The target was RNA polymerase subunit sigma-70 from Bacteroidota.

Target sequence: MEGNEFKSRFLPFNGLIYRISYAITYDRQEAEDIVQEVYEKLWKIRETLATVQHEEAYIISMTRNMALDRYRRKLSRQTIPVSSQYDLCEEESEVNSIEQKEMLGNVEYLLATLPQAQQMAMRLRHFSDLPISQVAETMQLTQTNVRQLLSRARRTIKEKFENIYAK

Starting minibinder sequence: GPKPFTGADFIELVKSYYKTMSPEDFFVLAKKYLLKIKNEGRMTEGQFKNDVFMFNILFEARTEELAAQ

Here is the predicted structure of the unmutated complex.
């Protein structure tokens, strides 16, 4: 596969790779580094890719694995495996004081108050605009589980927003 | 100059339209309204992105709440 064909075929995925990477790592520099690493790996194996029919699913899987590897390294310093973070308790951080109103105008602050599995699902669905099937594939969960996570997260965000702004 | 779009303005927009429009039509209308304000220089790109996400989240939560009744 020549360089022009590689660019035409894979460069359109740059935004998807970045959005998945940022949703998982929550770090812009790491997300940019992962984009570069994904393209480097795709280039190295480009001859194998010539016959691949489902490029998007392949790229999502590669991106998820690289992003989770980086996230696991962060969690290993905290002794929490990545797979168990979806089992974290549904305890929520509270937003309080005058700073609450300024923070509640910022969706990132509201997301930070959610359990981590809910945060990840919300970032993938609403930041990355992935359909439920791709969110489920990325998180290695069922579509039903993803819908439940999103429903709980949205309800919590709605309640927090209404309690601050509707009064 | 025009007033900044606030959280209270966002809530009033939701209240005004969610009972009378389909969820899909309301989302399209809300996005159009926010884009117009942004293009008139009345909000930053960051504020526009944030408000579109908040509209989407609040709208889907409300739709699910109504469907459960």
């Amino acid at each position: 596969m020549e360089g022009n064909e590689f660019k035409s075929r894979f460069l359109p995925f740059n935004g998807l790779i970045y959005r998945i990477s940022y949703a998982i790592t929550y770090d812009r520099q790491e997300a940019e580094d992962i984009v570069q690493e994904v393209y480097e790996k795709l280039w190295k194996i480009r001859e194998t890719l010539a016959t691949v029919q489902h490029e998007e699913a392949y790229i999502i899987s590669m991106t998820r694995n690289m992003a989770l590897d980086r996230y696991r390294r962060k969690l290993s310093r905290q002794t929490i495996p990545v797979s168990s973070q979806y089992d974290l308790c549904e305890e929520e951080s509270e937003v309080n004081s005058i700073e609450q109103k300024e923070m509640l105008g910022n969706v990132e602050y509201l997301l930070a108050t959610l359990p981590q599995a809910q945060q990840m699902a919300m970032r993938l669905r609403h930041f990355s605009d992935l359909p439920i099937s791709q969110v489920a594939e990325t998180m290695q969960l069922t579509q039903t589980n993803v819908r439940q996570l999103l429903s709980r997260a949205r309800r919590t965000i709605k309640e927090k927003f209404e309690n601050i702004y509707a009064k | 100059g025009p007033k900044p779009f606030t959280g209270a303005d966002f809530i009033e927009l939701v209240k005004s339209y969610y009972k009378t429009m389909s969820p899909e039509d309301f989302f399209v209308l809300a996005k159009k309204y926010l884009l117009k304000i942004k293009n008139e220089g009345r909000m930053t790109e960051g504020q526009f992105k944030n408000d579109v996400f908040m509209f989407n989240i609040l709208f889907e939560a409300r739709t699910e709440e109504l469907a459960a009744q």

All structures and outcomes were computed, and none was confirmed by experiment.

In the starting binder, which served as the initial baseline, p.Ala61Ile replaced a helix 3 alanine that rested against target Arg154 and Lys158. The mutant was predicted to be less able to bind and was not kept. It could not be placed reliably on the target, possibly because a branched side chain needed more room than the two long basic residues allowed.

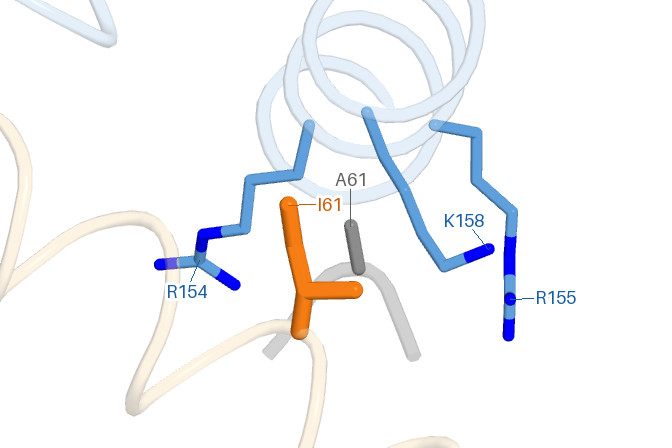
Binder p.Ala61Ile beside target Arg154, Arg155 and Lys158, with the old side chain gray, the new one orange and target residues blue. These views use one predicted model apiece and draw its polar contacts as dashes; a bond that most other predictions lack is treated as absent in the text.

The mutant p.Asn56Thr/p.Glu64Arg changed an asparagine that grazed target His126 and a glutamate that hydrogen-bonded to target Ser151 and formed a salt bridge with Arg154. Its modelled binding underperformed the baseline, and no dependable complex emerged. The new arginine may have been repelled by target Arg154, although neither substitution was tested alone.

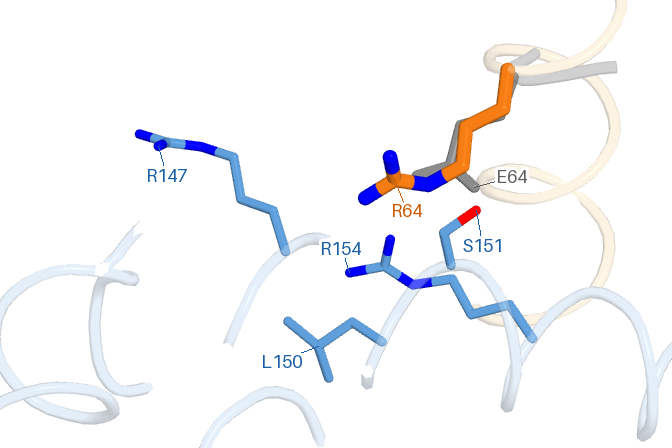
Binder p.Glu64Arg, superimposed on the baseline pose, with target Arg147, Leu150, Ser151 and Arg154.

The substitution p.Asn50His removed a helix 3 amide that hydrogen-bonded to the backbone of target Gly105 and Val107 and lay against Asn106 and Val107. Predicted binding dropped, and the binder's placement became uncertain. Histidine can also form hydrogen bonds, but its larger ring probably could not reproduce the geometry of the amide.

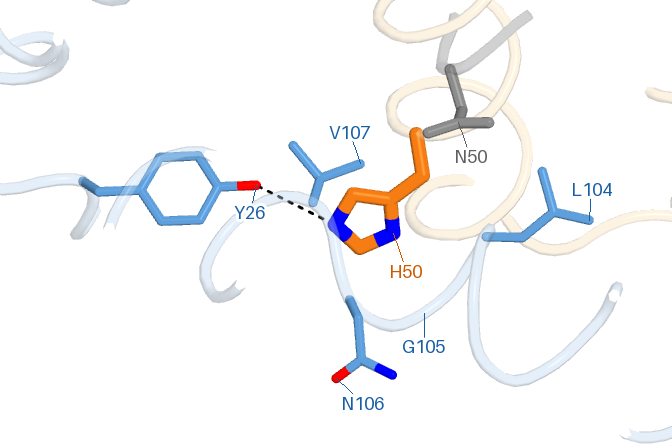
Binder p.Asn50His with target Tyr26, Leu104, Gly105, Asn106 and Val107.

In p.Asn50Ile, the same backbone-binding asparagine gave way to a hydrophobic residue. With this substitution, association with the target was expected to weaken. No reliable pose was obtained, but an isoleucine side chain cannot form hydrogen bonds and presumably left the target's backbone groups without a partner.

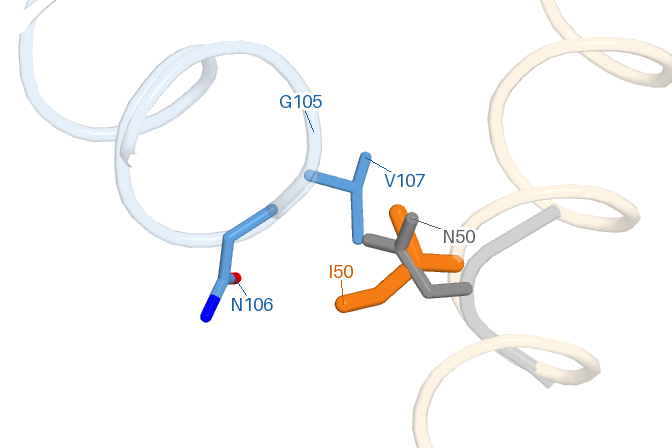
Binder p.Asn50Ile, overlaid on the baseline pose, with target Gly105, Asn106 and Val107.

One helical turn along, p.Phe53Ile replaced an aromatic ring that contacted target Val107, His126 and Phe127. The mutant was predicted to be better able to bind and became the baseline. Binder Ile53 touched the same three residues, while binder Asn50 lost its packing against target Asn106. The contacts alone did not explain the gain; a smaller hydrophobic side chain may have fitted the patch more comfortably.

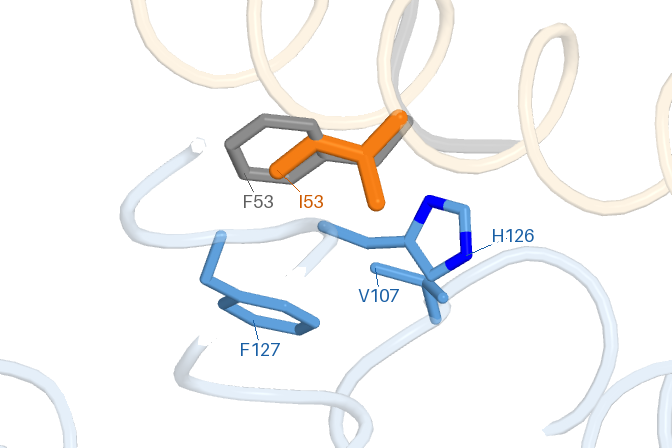
Binder p.Phe53Ile with target Val107, His126 and Phe127.

The mutant p.Ile53Asn/p.Glu64Lys altered both that isoleucine and the glutamate facing target Ser151 and Arg154. Its computed binding fell far short of the baseline, with no trustworthy arrangement of the two chains. A polar amide on a largely nonpolar patch and a positive charge near target Arg154 could each have contributed.

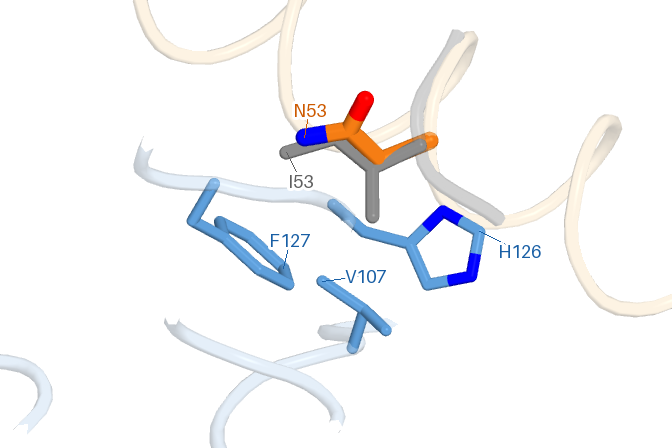
Binder p.Ile53Asn with target Val107, His126 and Phe127.

The substitution p.Ile57Ser shortened a helix 3 side chain nestled among target Met122, His126, Arg154 and Ile157. Predicted binding dropped sharply, and the complex could not be modelled with confidence. Small, polar serine probably offered too little nonpolar surface to cover this site.

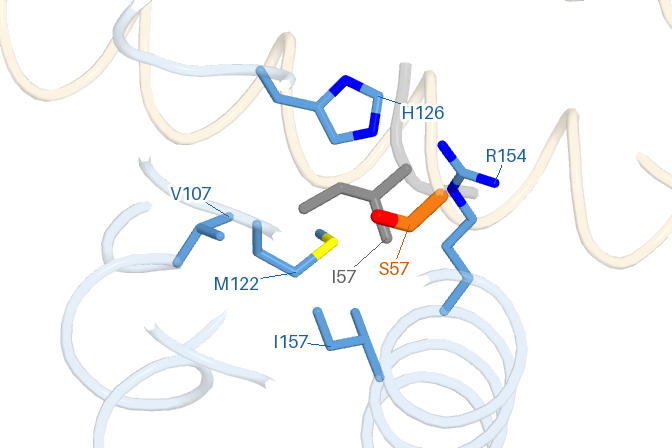
Binder p.Ile57Ser with target Val107, Met122, His126, Arg154 and Ile157.

In p.Ile57Thr, threonine replaced the isoleucine lying among those same four target residues. Association was expected to persist about unchanged, and the baseline was retained. The binder shifted, with its Thr57 touching target Arg154 and Ile157 but no longer Met122 or His126. Unlike serine, threonine shares isoleucine's β-branch and carries a methyl group, which may have preserved enough packing.

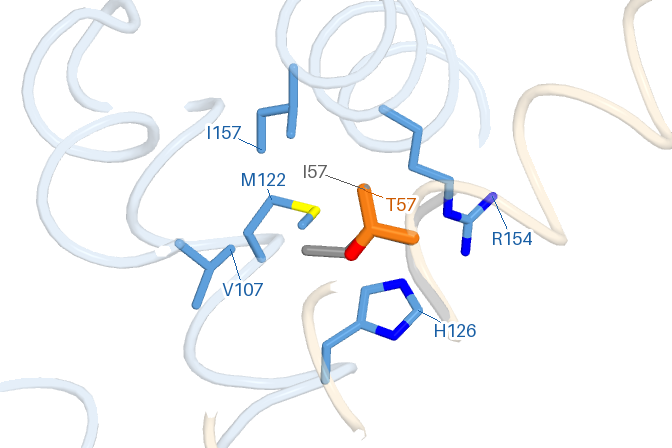
Binder p.Ile57Thr with target Val107, Met122, His126, Arg154 and Ile157.

The mutant p.Leu58Gln/p.Glu64Leu exchanged a leucine lying against target Lys158 and Phe161 and the glutamate bonded to target Ser151 and Arg154. It was predicted to be less able to bind. In an altered pose, binder Gln58 only brushed the target and Leu64 made no lasting contact. Binder Ala61 and Glu65 also lost their contacts, although Glu60 gained salt bridges to target Arg125 and Arg154. The far end of helix 3 appeared to have loosened, through either substitution or both.

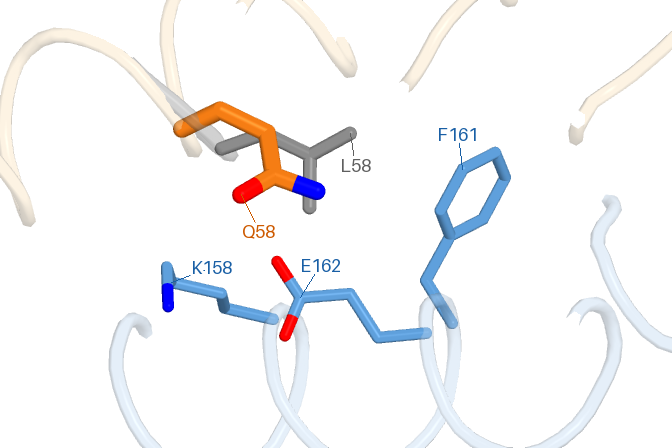
Binder p.Leu58Gln with target Lys158, Phe161 and Glu162.

The substitution p.Glu64Tyr changed only the partner of target Ser151 and Arg154. Modelled binding paralleled the baseline, which stayed in place. Binder Tyr64 merely skimmed target Ser151, and a shift brought binder Lys15 against target Tyr165. The glutamate's hydrogen bond and salt bridge thus seemed dispensable, perhaps because water competes for such bonds or because the new contact compensated.

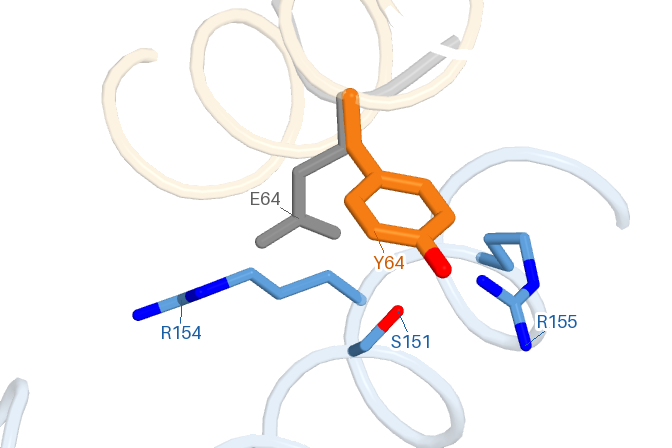
Binder p.Glu64Tyr with target Ser151, Arg154 and Arg155.

In p.Ile57Asn, an amide replaced the side chain that contacted target Met122, His126, Arg154 and Ile157. Computed binding fell steeply, and no credible pose remained. Asparagine is close to threonine in size but lacks its β-branch and methyl group, suggesting that shape and nonpolar surface mattered here more than size alone.

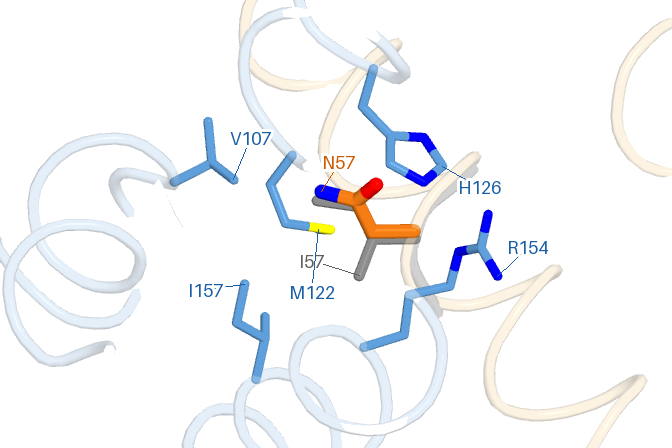
Binder p.Ile57Asn, superimposed on the baseline pose, with target Val107, Met122, His126, Arg154 and Ile157.

The substitution p.Glu60Asp trimmed one methylene from a helix 3 residue that leaned on target Arg154. Association was expected to remain much the same, and the change was not carried forward. Binder Asp60 kept the contact and formed a salt bridge with that arginine, while a shift brought binder Ile11 and Met54 against target Leu104. Either acidic side chain apparently suited this basic neighbour.

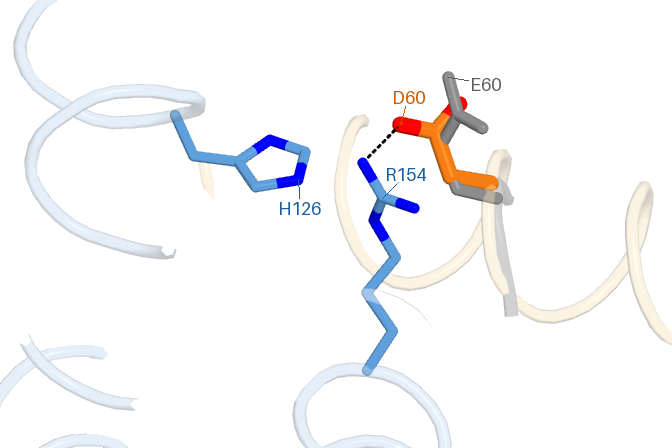
Binder p.Glu60Asp with target His126 and Arg154.

The mutant p.Ala61Asp/p.Glu64Gln added a charge where alanine met target Arg154 and Lys158, and removed one where glutamate met target Ser151 and Arg154. It was predicted to bind less well. In the repositioned binder, Asp61 touched target Arg154 and formed a salt bridge with target Lys158, while binder Gln64 hydrogen-bonded to the arginine. These plausible contacts did not explain the loss, though stripping water from the aspartate may have been costly.

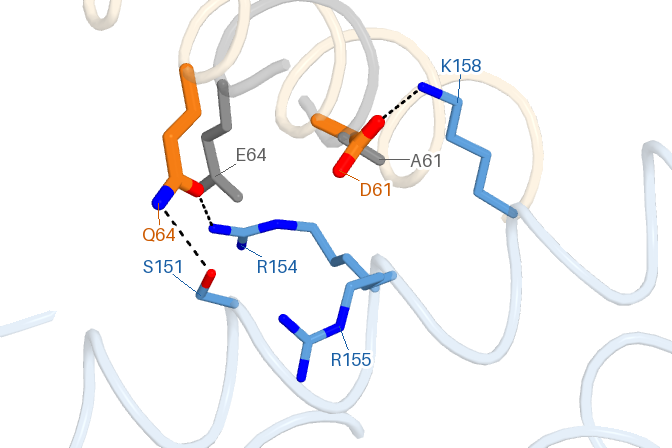
Binder p.Ala61Asp/p.Glu64Gln with target Ser151, Arg154, Arg155 and Lys158.

In p.Ile53Asp, a carboxylate replaced the side chain covering target Val107, His126 and Phe127. The mutant's modelled binding underperformed the baseline. The pose moved, and binder Asp53 retained only target Phe127, consistent with a short, charged residue being poorly matched to a mostly hydrophobic surface.

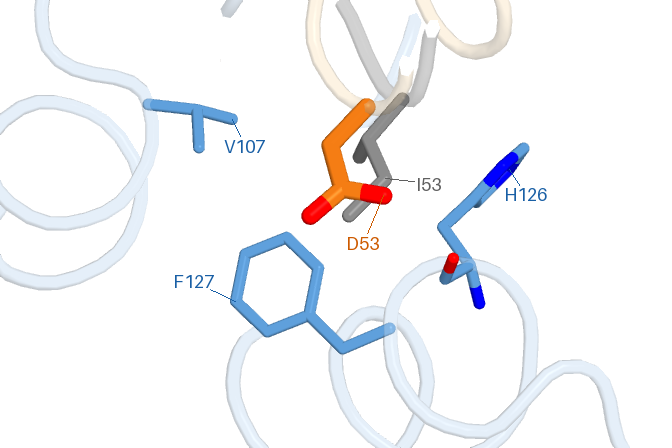
Binder p.Ile53Asp with target Val107, His126 and Phe127.

The mutant p.Phe27Lys/p.Tyr33Glu put charged residues in place of two helix 2 aromatics, neither in consistent contact with the target. Predicted binding rose, and both substitutions joined p.Phe53Ile in the baseline. The new residues also stayed off the interface, but the binder resettled, gaining hydrogen bonds from its Gly7 backbone to target Glu102 and from its Asn50 to target Asn106. The benefit was presumably indirect and could not be assigned to either substitution.

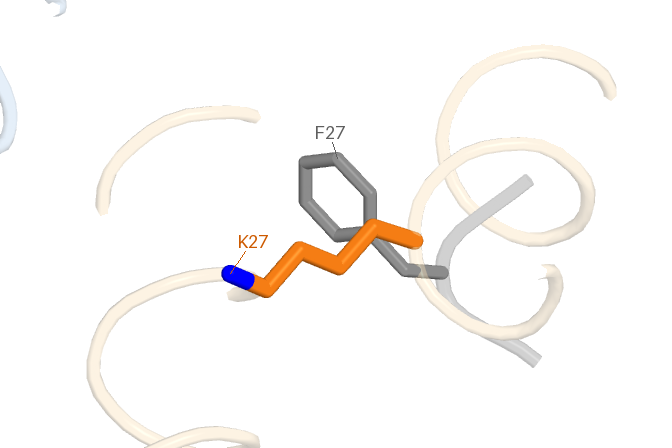
Binder p.Phe27Lys, with no target residue near enough to be drawn.

In p.Phe5Val/p.Glu65Asp, the changes fell on a loop phenylalanine without a stable target contact and a helix 3 glutamate paired with target Lys158. Association was expected to weaken, and the pair was discarded. Binder Asp65 kept the salt bridge, but target Phe161 lost binder Phe10 and Met54 while gaining binder Val14, and the hydrogen bond to target Asn106 disappeared. Rearranged packing around target Phe161 may have been responsible.

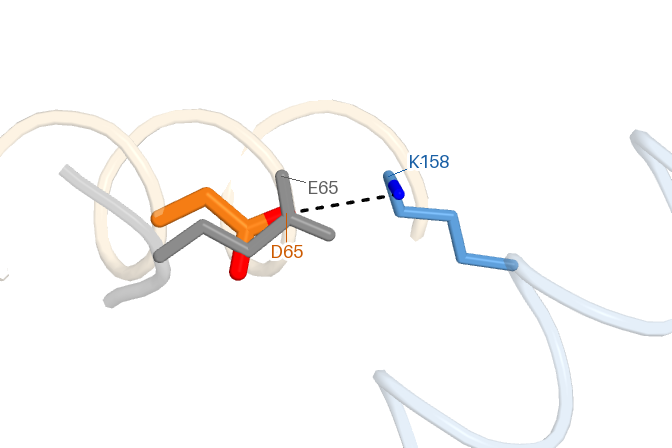
Binder p.Glu65Asp with target Lys158.

The mutant p.Gly7His/p.Met54Trp enlarged a helix 1 glycine, whose backbone bonded to target Glu102, and a helix 3 methionine touching target Val107, Ile157 and Phe161. It was predicted to be far less able to bind. Binder His7 met target Gly105 instead, and binder Trp54 additionally reached target Leu104 and Leu110. However, binder Ile11 left target Phe161, and binder Asn50 lost its bond to target Asn106. Added bulk at either position may have disturbed the surrounding fit despite the wider contact.

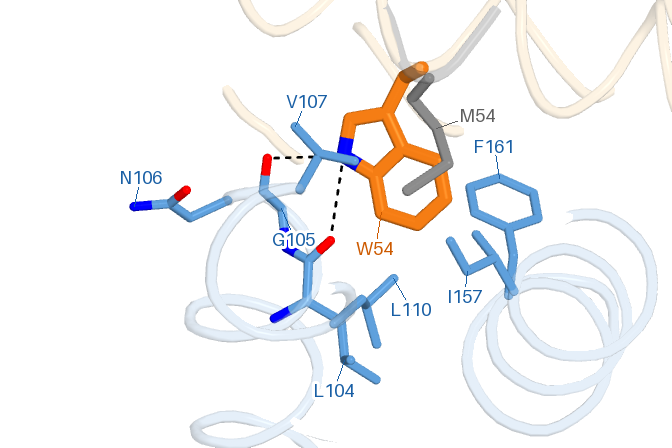
Binder p.Met54Trp with target residues including Leu104, Val107, Leu110, Ile157 and Phe161.

In p.Phe10Leu/p.Leu58Val, smaller hydrophobic residues replaced a helix 1 phenylalanine touching target Phe161 and the leucine touching target Lys158 and Phe161. Computed binding outperformed the baseline, and both were kept. Binder Leu10 still met target Phe161, whereas binder Val58 retained only target Lys158. Binder Ile11 gained target Glu162, and binder Glu64 stopped packing against target Ser151. Together the substitutions may have eased crowding around target Phe161.

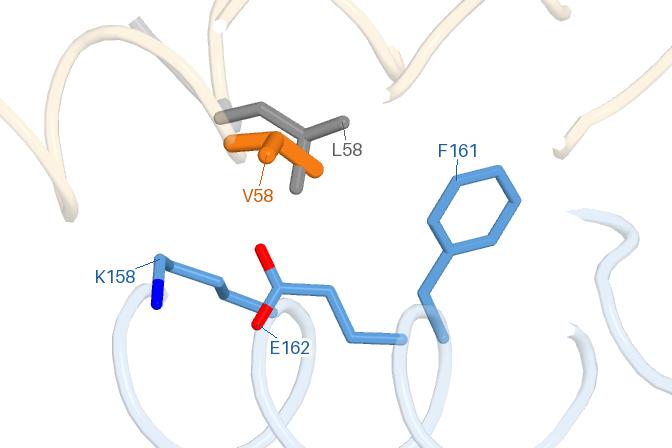
Binder p.Leu58Val with target Lys158, Phe161 and Glu162.

The best design overall was p.Phe10Leu/p.Phe27Lys/p.Tyr33Glu/p.Phe53Ile/p.Leu58Val, which had a confidently modelled interface and was predicted to bind far better than the starting binder.

Final sequence: GPKPFTGADLIELVKSYYKTMSPEDFKVLAKKELLKIKNEGRMTEGQFKNDVIMFNIVFEARTEELAAQ

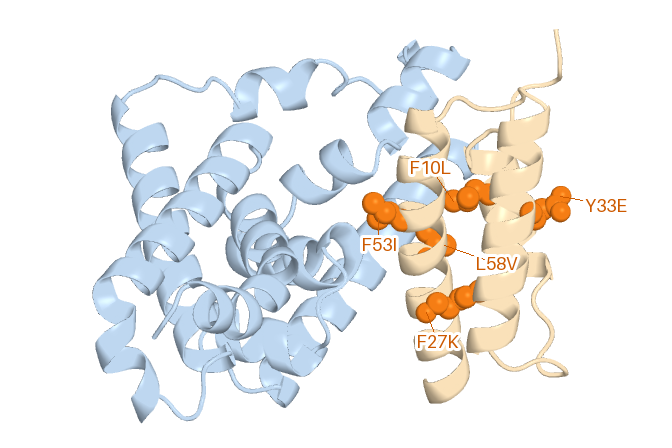
The final complex, with the target pale blue, the binder pale orange and side chains differing from the start as orange spheres.

Overall, the predictions favored a binder with moderately sized hydrophobic residues on helix 3: Ile53 against target Val107 and Phe127, Met54 against target Val107, Ile157 and Phe161, and Ile57 among target Met122, His126, Arg154 and Ile157, where threonine was also tolerated. Binder Leu10 and Ile11 covered target Phe161 from helix 1, and binder Val58, favored together with Leu10, rested on target Lys158.

Around this core, they favored binder Asn50 for hydrogen bonding to target Asn106 and the Val107 backbone, and a small alanine at binder position 61. Acidic binder residues at 60, 64 and 65 complemented target Arg154 and Lys158, although position 64 also accepted tyrosine. Away from the interface, binder Lys27 and Glu33 were favored as a pair. The predictions argued against histidine or isoleucine at binder position 50, aspartate at 53, serine or asparagine at 57, and isoleucine at 61. Less certainly, because they were tested only in double mutants, positive charge at 64, amides at 53 or 58, aspartate at 61 and added bulk at 7 or 54 were also disfavored.